# Mutating a helical minibinder against a bacterial DUF4160 protein

A phenylalanine in a loop is the most distinctive residue of this site on a bacterial DUF4160 domain-containing protein. Around it lie leucines, an isoleucine and several charged side chains. The binder has 68 residues and approaches with two helices.

Target sequence: MPRISMFFGIVVYMYYDDHKPPHFHASYEGLEAMFDFEGNLIKGFMLIRAQKLIKEWCSLHKKELKENWESARESKPLNWVEPLR

Starting binder: NRRIVEILRRFVERLDRAINAILLRLRRYYRERGAEDEFDRIADRAQQVMNRLQEAFDEFEDEMLRRQ

Computed backbone of the complex, before any changes:
């Protein structure tokens, strides 16, 4: 599975040819969840601190997330997205 | 006021970690029995409760620190 970013111990990744709606996955301290591109948790569970960091990160990179989603559905290479600083 | 806010913040953080640890164990239990969809509903409700608690605490924190 391709990783598309990593910050503060959070790993962000997308699967090729994943089901709709558009989403990414994140892992943190053994927890995994799915998020929409607004940073809202849509499946799974996650520590609140990580959820807040993910939401902030999404607000900065929504365009890159949408581009990676389209690339993933077309089996094209994904781009690394700048980590939250 | 700062000391009270700090004590409550730590408590909410510990509760968040405890809830997530329990959910990990429950997910394993339900997954082994082919009932992950039922677990997903439980987890969603638990996350909603924790989110509301965090929001309430954030509002309390803002109020208490603004008074100082």

All structures and binding effects here are computed rather than measured, and may be mistaken.

At the start, binder Leu23, Leu24 and Arg27 (helix 1) and Phe39 and Gln47 (helix 2) surround target Phe45. Binder Asp16 and Gln47 hydrogen-bond to the target backbone, while binder Arg17 and Asp58 form salt bridges. Mutations always refer to the binder, and each variant is built on the running best.

## 1. R17Q, Q47W

Against the starting design, the R17Q, Q47W variant loses heavily on predicted affinity. Binder Arg17 had paired with target Glu29, and binder Gln47 had hydrogen-bonded to the backbone of target Met46. Losing the charge or adding a bulky indole could disrupt these interactions, but no reliable pose emerges.

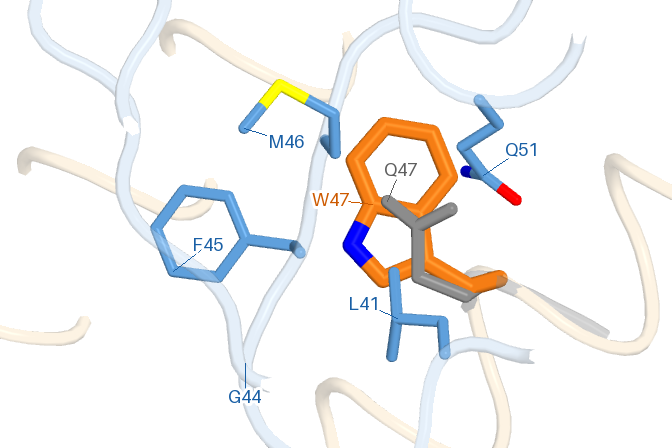
Q47W overlaid on the earlier pose near target Phe45 and Met46, with the old side chain gray, the new one orange and target residues blue. Here and below, any dashes link polar atoms that lie close in one sampled model; the text counts only contacts that most of the models share.

## 2. D40E, Q54K

Introduced into helix 2, D40E and Q54K are a major setback for predicted binding. Binder Asp40 had only grazed target Lys43, whereas Gln54 had rested against target Ile48 and Lys52. Repulsion between lysines is plausible, though the variant's placement is uncertain.

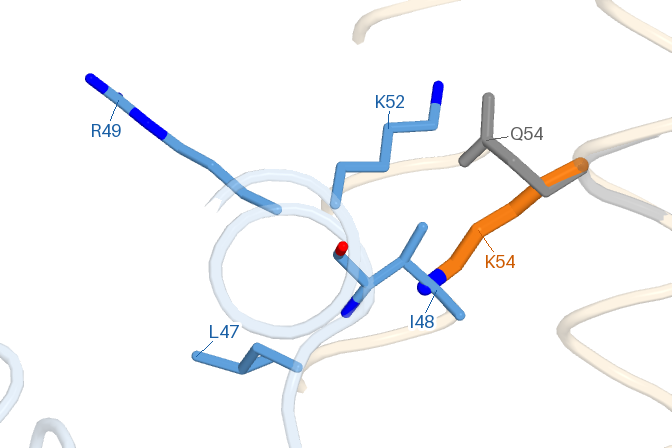
Q54K overlaid on the earlier pose, beside target Ile48 and Lys52.

## 3. L23P, D40P, A43K

With L23P, D40P and A43K, the binder is expected to bind far less readily. Its Leu23 had packed against target Phe45, which binder Ala43 brushed. No dependable complex results, possibly because a proline in each helix interrupts backbone hydrogen bonding.

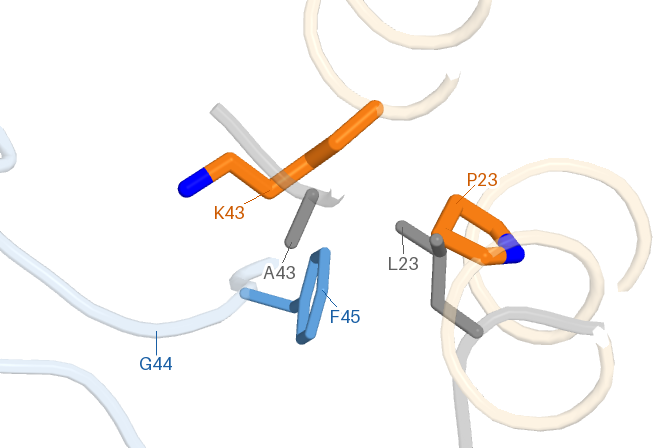
L23P and A43K near target Gly44 and Phe45.

## 4. L23I, D58E

The effect of L23I and D58E is a tighter predicted hold. Branched binder Ile23 meets target Leu31 instead of Phe45, and position 58 loses its salt bridge to target Lys52. Binder Ile19 and Asn20 take over from Leu24 and Arg27 on target Phe45, and Asn20 bonds to the backbone of target Glu29, whose salt bridge disappears. This repacking may outweigh the lost charge pairs. The variant becomes the running best.

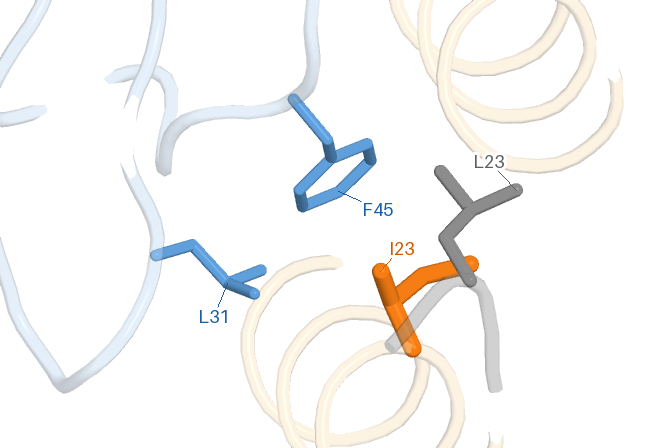
L23I with target Leu31 and Phe45.

## 5. D16E, N20H, E55A

D16E, N20H and E55A are probably neutral for modelled binding, and are not kept. Binder Glu16 preserves the aspartate's contacts, and position 55 stays off the interface. Binder His20 keeps the backbone bond but trades packing against target Phe45 for Glu29, perhaps an even exchange.

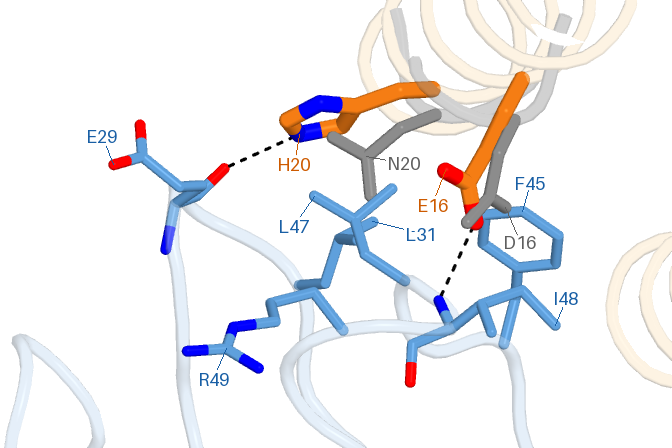
N20H and D16E with target Glu29, Leu31, Leu47 and Ile48.

## 6. M50A, N51Q

Against the running best, the M50A, N51Q variant loses by a wide margin on computed affinity. Binder Met50 had lain against target Phe45, while binder Asn51 scarcely reached target Gln51. Alanine may leave the ring poorly covered, but the pose is too uncertain to tell.

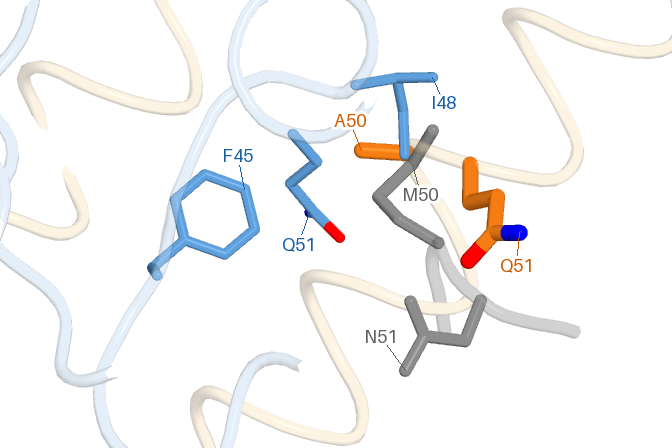
M50A and N51Q near target Phe45, Ile48 and Gln51.

## 7. D16E, I19T

In helix 1, D16E and I19T are a large setback for predicted binding. Binder Glu16 loses target Leu47 and the backbone bond to Ile48, while binder Thr19 still touches target Phe45. Since variant 5 tolerates D16E, suspicion falls on the smaller, more polar threonine, although it is not tested alone.

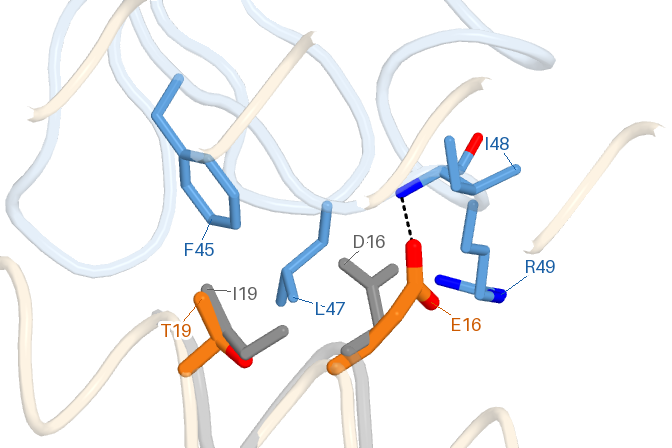
D16E and I19T with target Phe45, Leu47 and Ile48.

## 8. N20H, E59A

Carrying N20H and E59A, the binder is predicted to bind more readily. Its His20 keeps the backbone bond to target Glu29 and now packs against that residue in place of Phe45. Position 59 has no lasting contact. The imidazole may fit this edge better, although variant 5 shows no gain with it. Both mutations enter the running best.

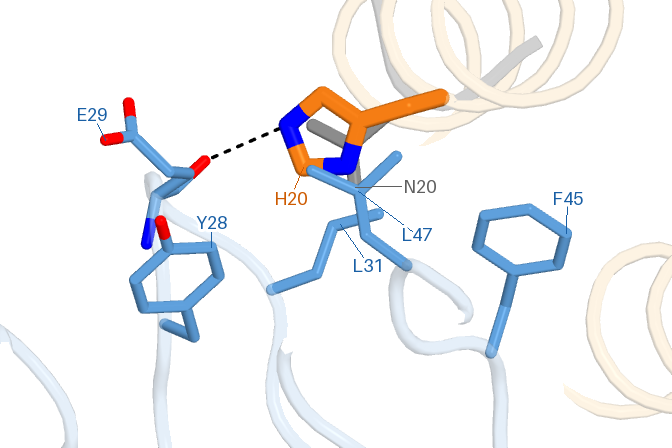
N20H among target Glu29, Leu31, Phe45 and Leu47.

## 9. R25P, R27K, R67N

R25P, R27K and R67N leave the modelled hold about the same. Binder Lys27 bonds to the backbone of target Gly30 as arginine did, and the other two positions lie outside the interface. Even the proline appears tolerated, but the variant is not retained.

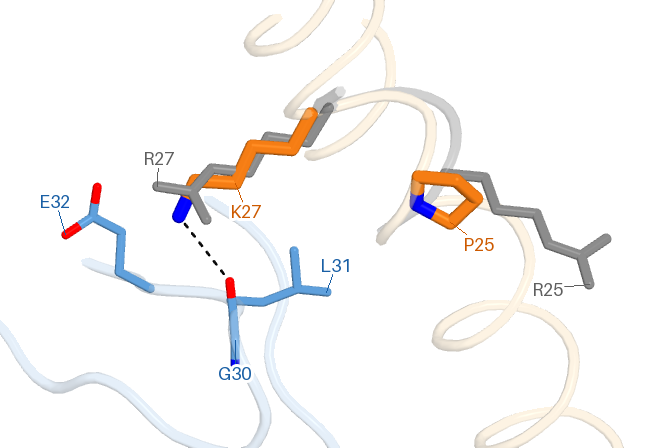
R27K and R25P with target Gly30, Leu31 and Glu32.

## 10. V12A, A43V

V12A with A43V gives a worse predicted binder. Its Ala12 loses a marginal contact with target Ile48, while its Val43 adds target Phe45 to the existing Gly44 contact. Binder Ala46 leaves that ring and binder Asp40 loses its salt bridge to target Lys43, so valine may be displacing its neighbours.

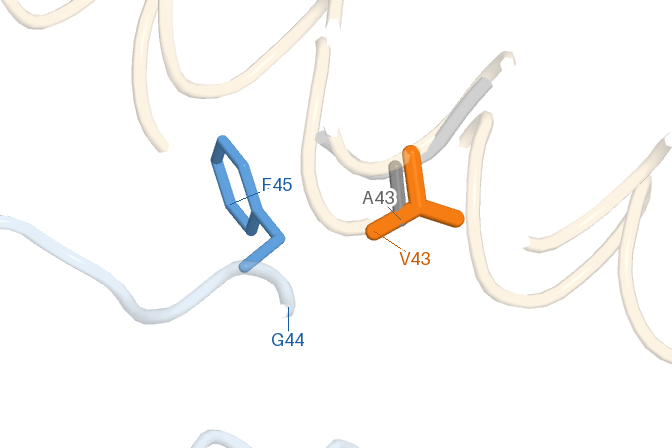
A43V beside target Gly44 and Phe45.

## 11. I23L, R27K, E63R

Against the running best, the I23L, R27K, E63R variant wins on predicted affinity and replaces it. Binder Leu23 still meets target Leu31 and Phe45, binder Lys27 keeps the bond to target Gly30, and position 63 makes no stable contact. Binder Asp40 loses its salt bridge. These contacts do not explain the gain.

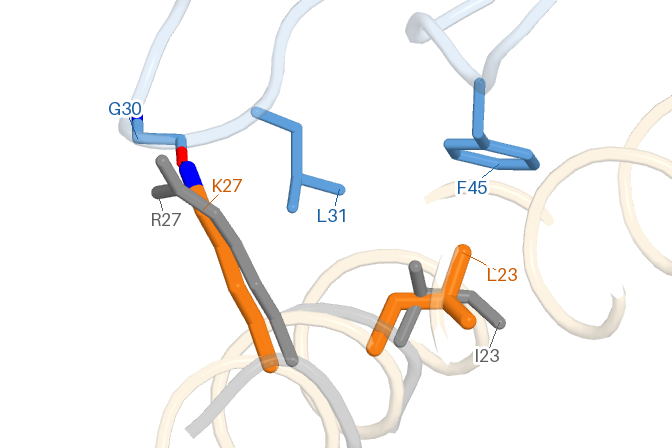
I23L and R27K with target Gly30, Leu31 and Phe45.

## 12. D16N, R17F, I19S

Introduced together, D16N, R17F and I19S are a setback for computed binding. Binder Asn16 retains the aspartate's contacts, Phe17 settles against target Leu47, and binder Ser19 still reaches target Phe45. The cost may lie in serine's small, polar surface or in the lost charges.

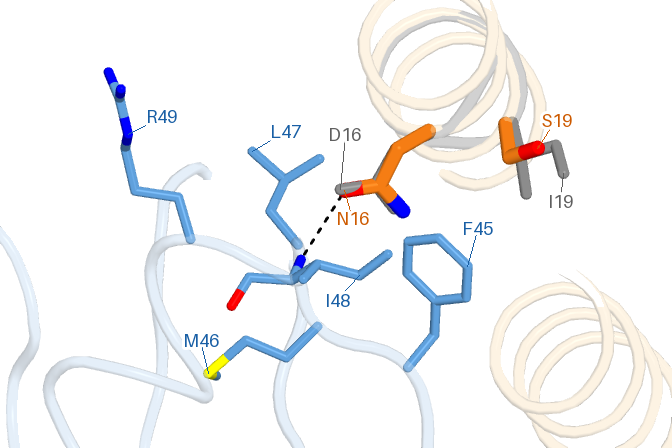
D16N and I19S with target Phe45, Leu47 and Ile48.

## 13. V12W, H20Y

With V12W and H20Y, the binder is expected to bind much less readily. Its Trp12 packs against target Ile48, which binder Gln54 leaves, and its Tyr20 adds a backbone bond to target Tyr28. The added contacts do not account for the loss, though the larger rings may crowd the interface.

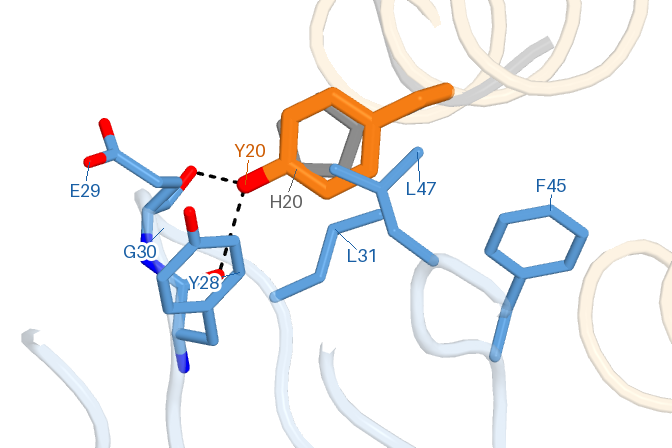
H20Y with target Tyr28, Glu29 and Leu31.

## 14. I19L, Q47E

The effect of I19L and Q47E is a far looser predicted hold. Binder Leu19 leaves target Phe45, binder Glu47 loses target Leu41 and the Met46 backbone bond, and the binder shifts. Unlike glutamine, charged glutamate cannot donate a hydrogen bond, which may matter alongside the altered shape at position 19.

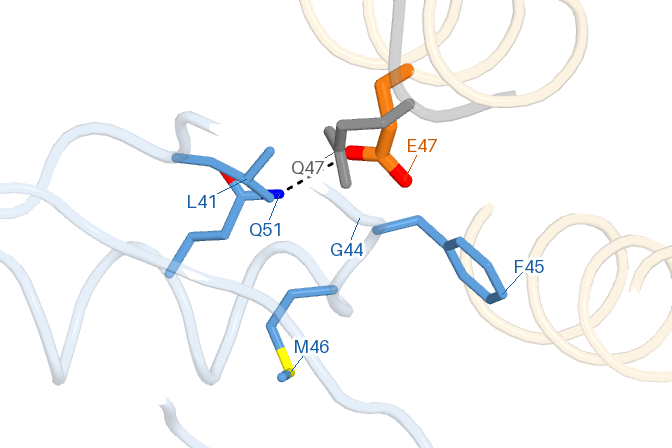
Q47E with target Leu41, Phe45, Met46 and Gln51.

## 15. I19T, L23Y

I19T with L23Y makes a much worse binder by prediction. Binder Ile19 and Leu23 had both covered target Phe45, and the variant cannot be placed reliably. Hydroxyl-bearing replacements of different sizes may suit this nonpolar patch poorly.

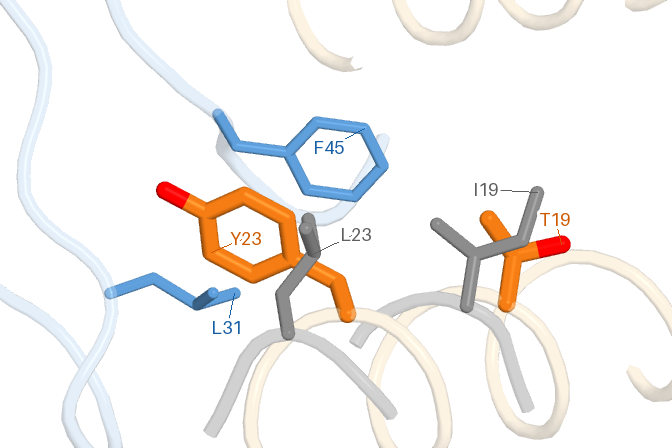
L23Y and I19T near target Leu31 and Phe45.

## 16. D16Y, Q47R

Against the running best, the D16Y, Q47R variant loses heavily on modelled affinity. Binder Asp16 and Gln47 had bonded to the backbone of target Ile48 and Met46, respectively. Larger side chains probably cannot reproduce that geometry, and no convincing pose is found.

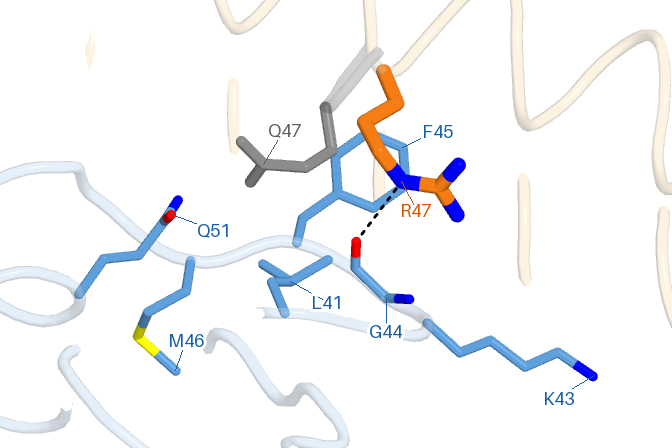
Q47R near target Phe45, Met46 and Gln51.

## 17. R17Y, L23Y

In this binder, R17Y and L23Y are a severe setback for predicted binding. Its Tyr17 meets target Leu47 and its Tyr23 keeps leucine's partners, but binder His20 switches its backbone bond from target Glu29 to Met46. The added bulk may push helix 1 out of its earlier fit.

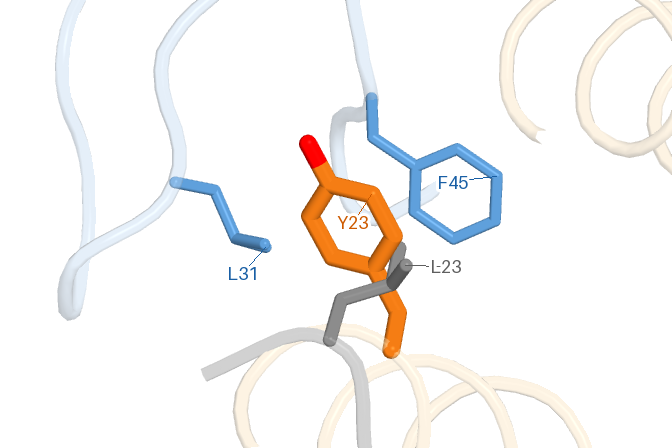
L23Y with target Leu31 and Phe45.

## 18. D16Y, A46V

Bearing D16Y and A46V, the binder is predicted to bind less readily. Its Tyr16 reaches target Phe45 but forfeits the backbone bond to Ile48. Binder Val46 stays on the ring while binder Met50 leaves it, and one salt bridge replaces another. Extra packing apparently fails to repay these losses.

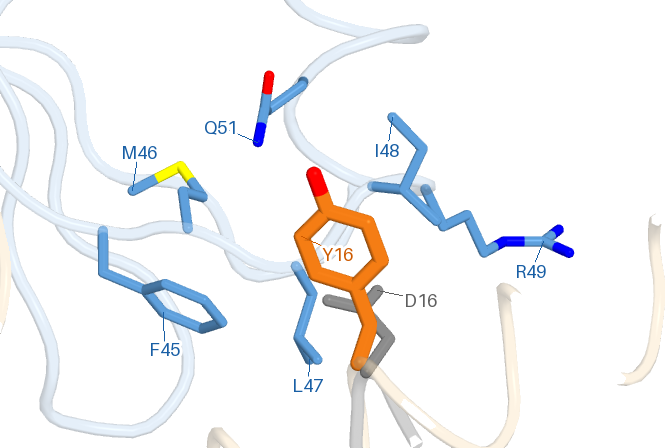
D16Y with target Phe45, Leu47 and Ile48.

## 19. D16V, A43L

D16V and A43L make the computed hold far looser. Binder Val16 keeps only target Leu47, and binder Leu43 merely skims target Phe45. The binder repositions, gaining salt bridges but pulling its Ile19 off target Phe45 and its His20 off target Glu29. Valine's lack of a hydrogen-bonding side chain may contribute.

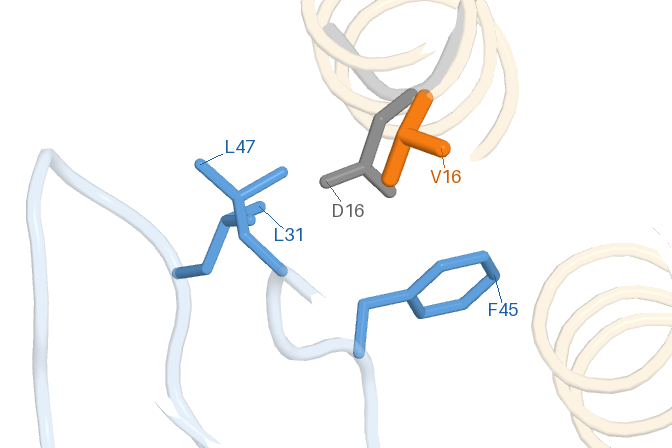
D16V near target Leu31, Phe45 and Leu47, with the old binder overlaid on the new pose.

## The final design and what the target favors

Variant 11 is the best overall, with predicted binding far better than at the start. It carries N20H, R27K, D58E, E59A and E63R, and position 23 has returned to leucine.

Final binder: NRRIVEILRRFVERLDRAIHAILLRLKRYYRERGAEDEFDRIADRAQQVMNRLQEAFEAFEDRMLRRQ

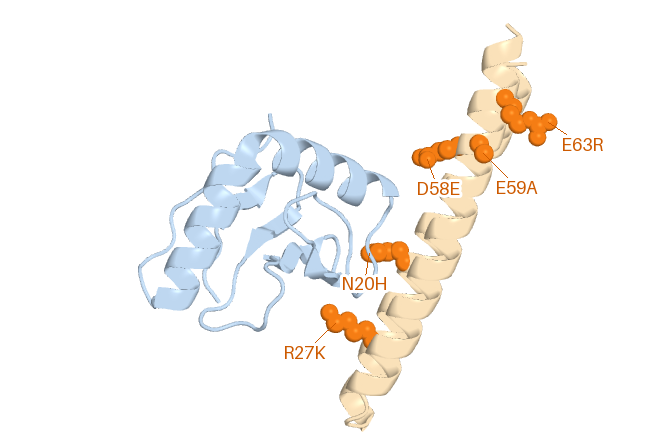
The final complex, with the target pale blue, the binder pale orange and side chains that differ from the start as orange spheres.

The predictions favor a close nonpolar fit around target Phe45, supplied by binder Ile19, Leu23, Ala46 and Met50, with binder Leu23 and Leu24 covering target Leu31. Position 23 accepts leucine or isoleucine, whereas every variant replacing binder Ile19 fares worse.

They also favor polar side chains that reach the target backbone: binder Asp16 to target Ile48, binder His20 to target Glu29, binder Gln47 to target Met46, and lysine or arginine at binder position 27 to target Gly30. Salt bridges appear more expendable.

Because mutations always come in groups, these preferences remain inferences. The predictions argue against tyrosine at binder positions 16, 20 and 23, larger residues at 43, prolines within the interface, lysine facing target Lys52, and any trade of a backbone hydrogen bond for bulk.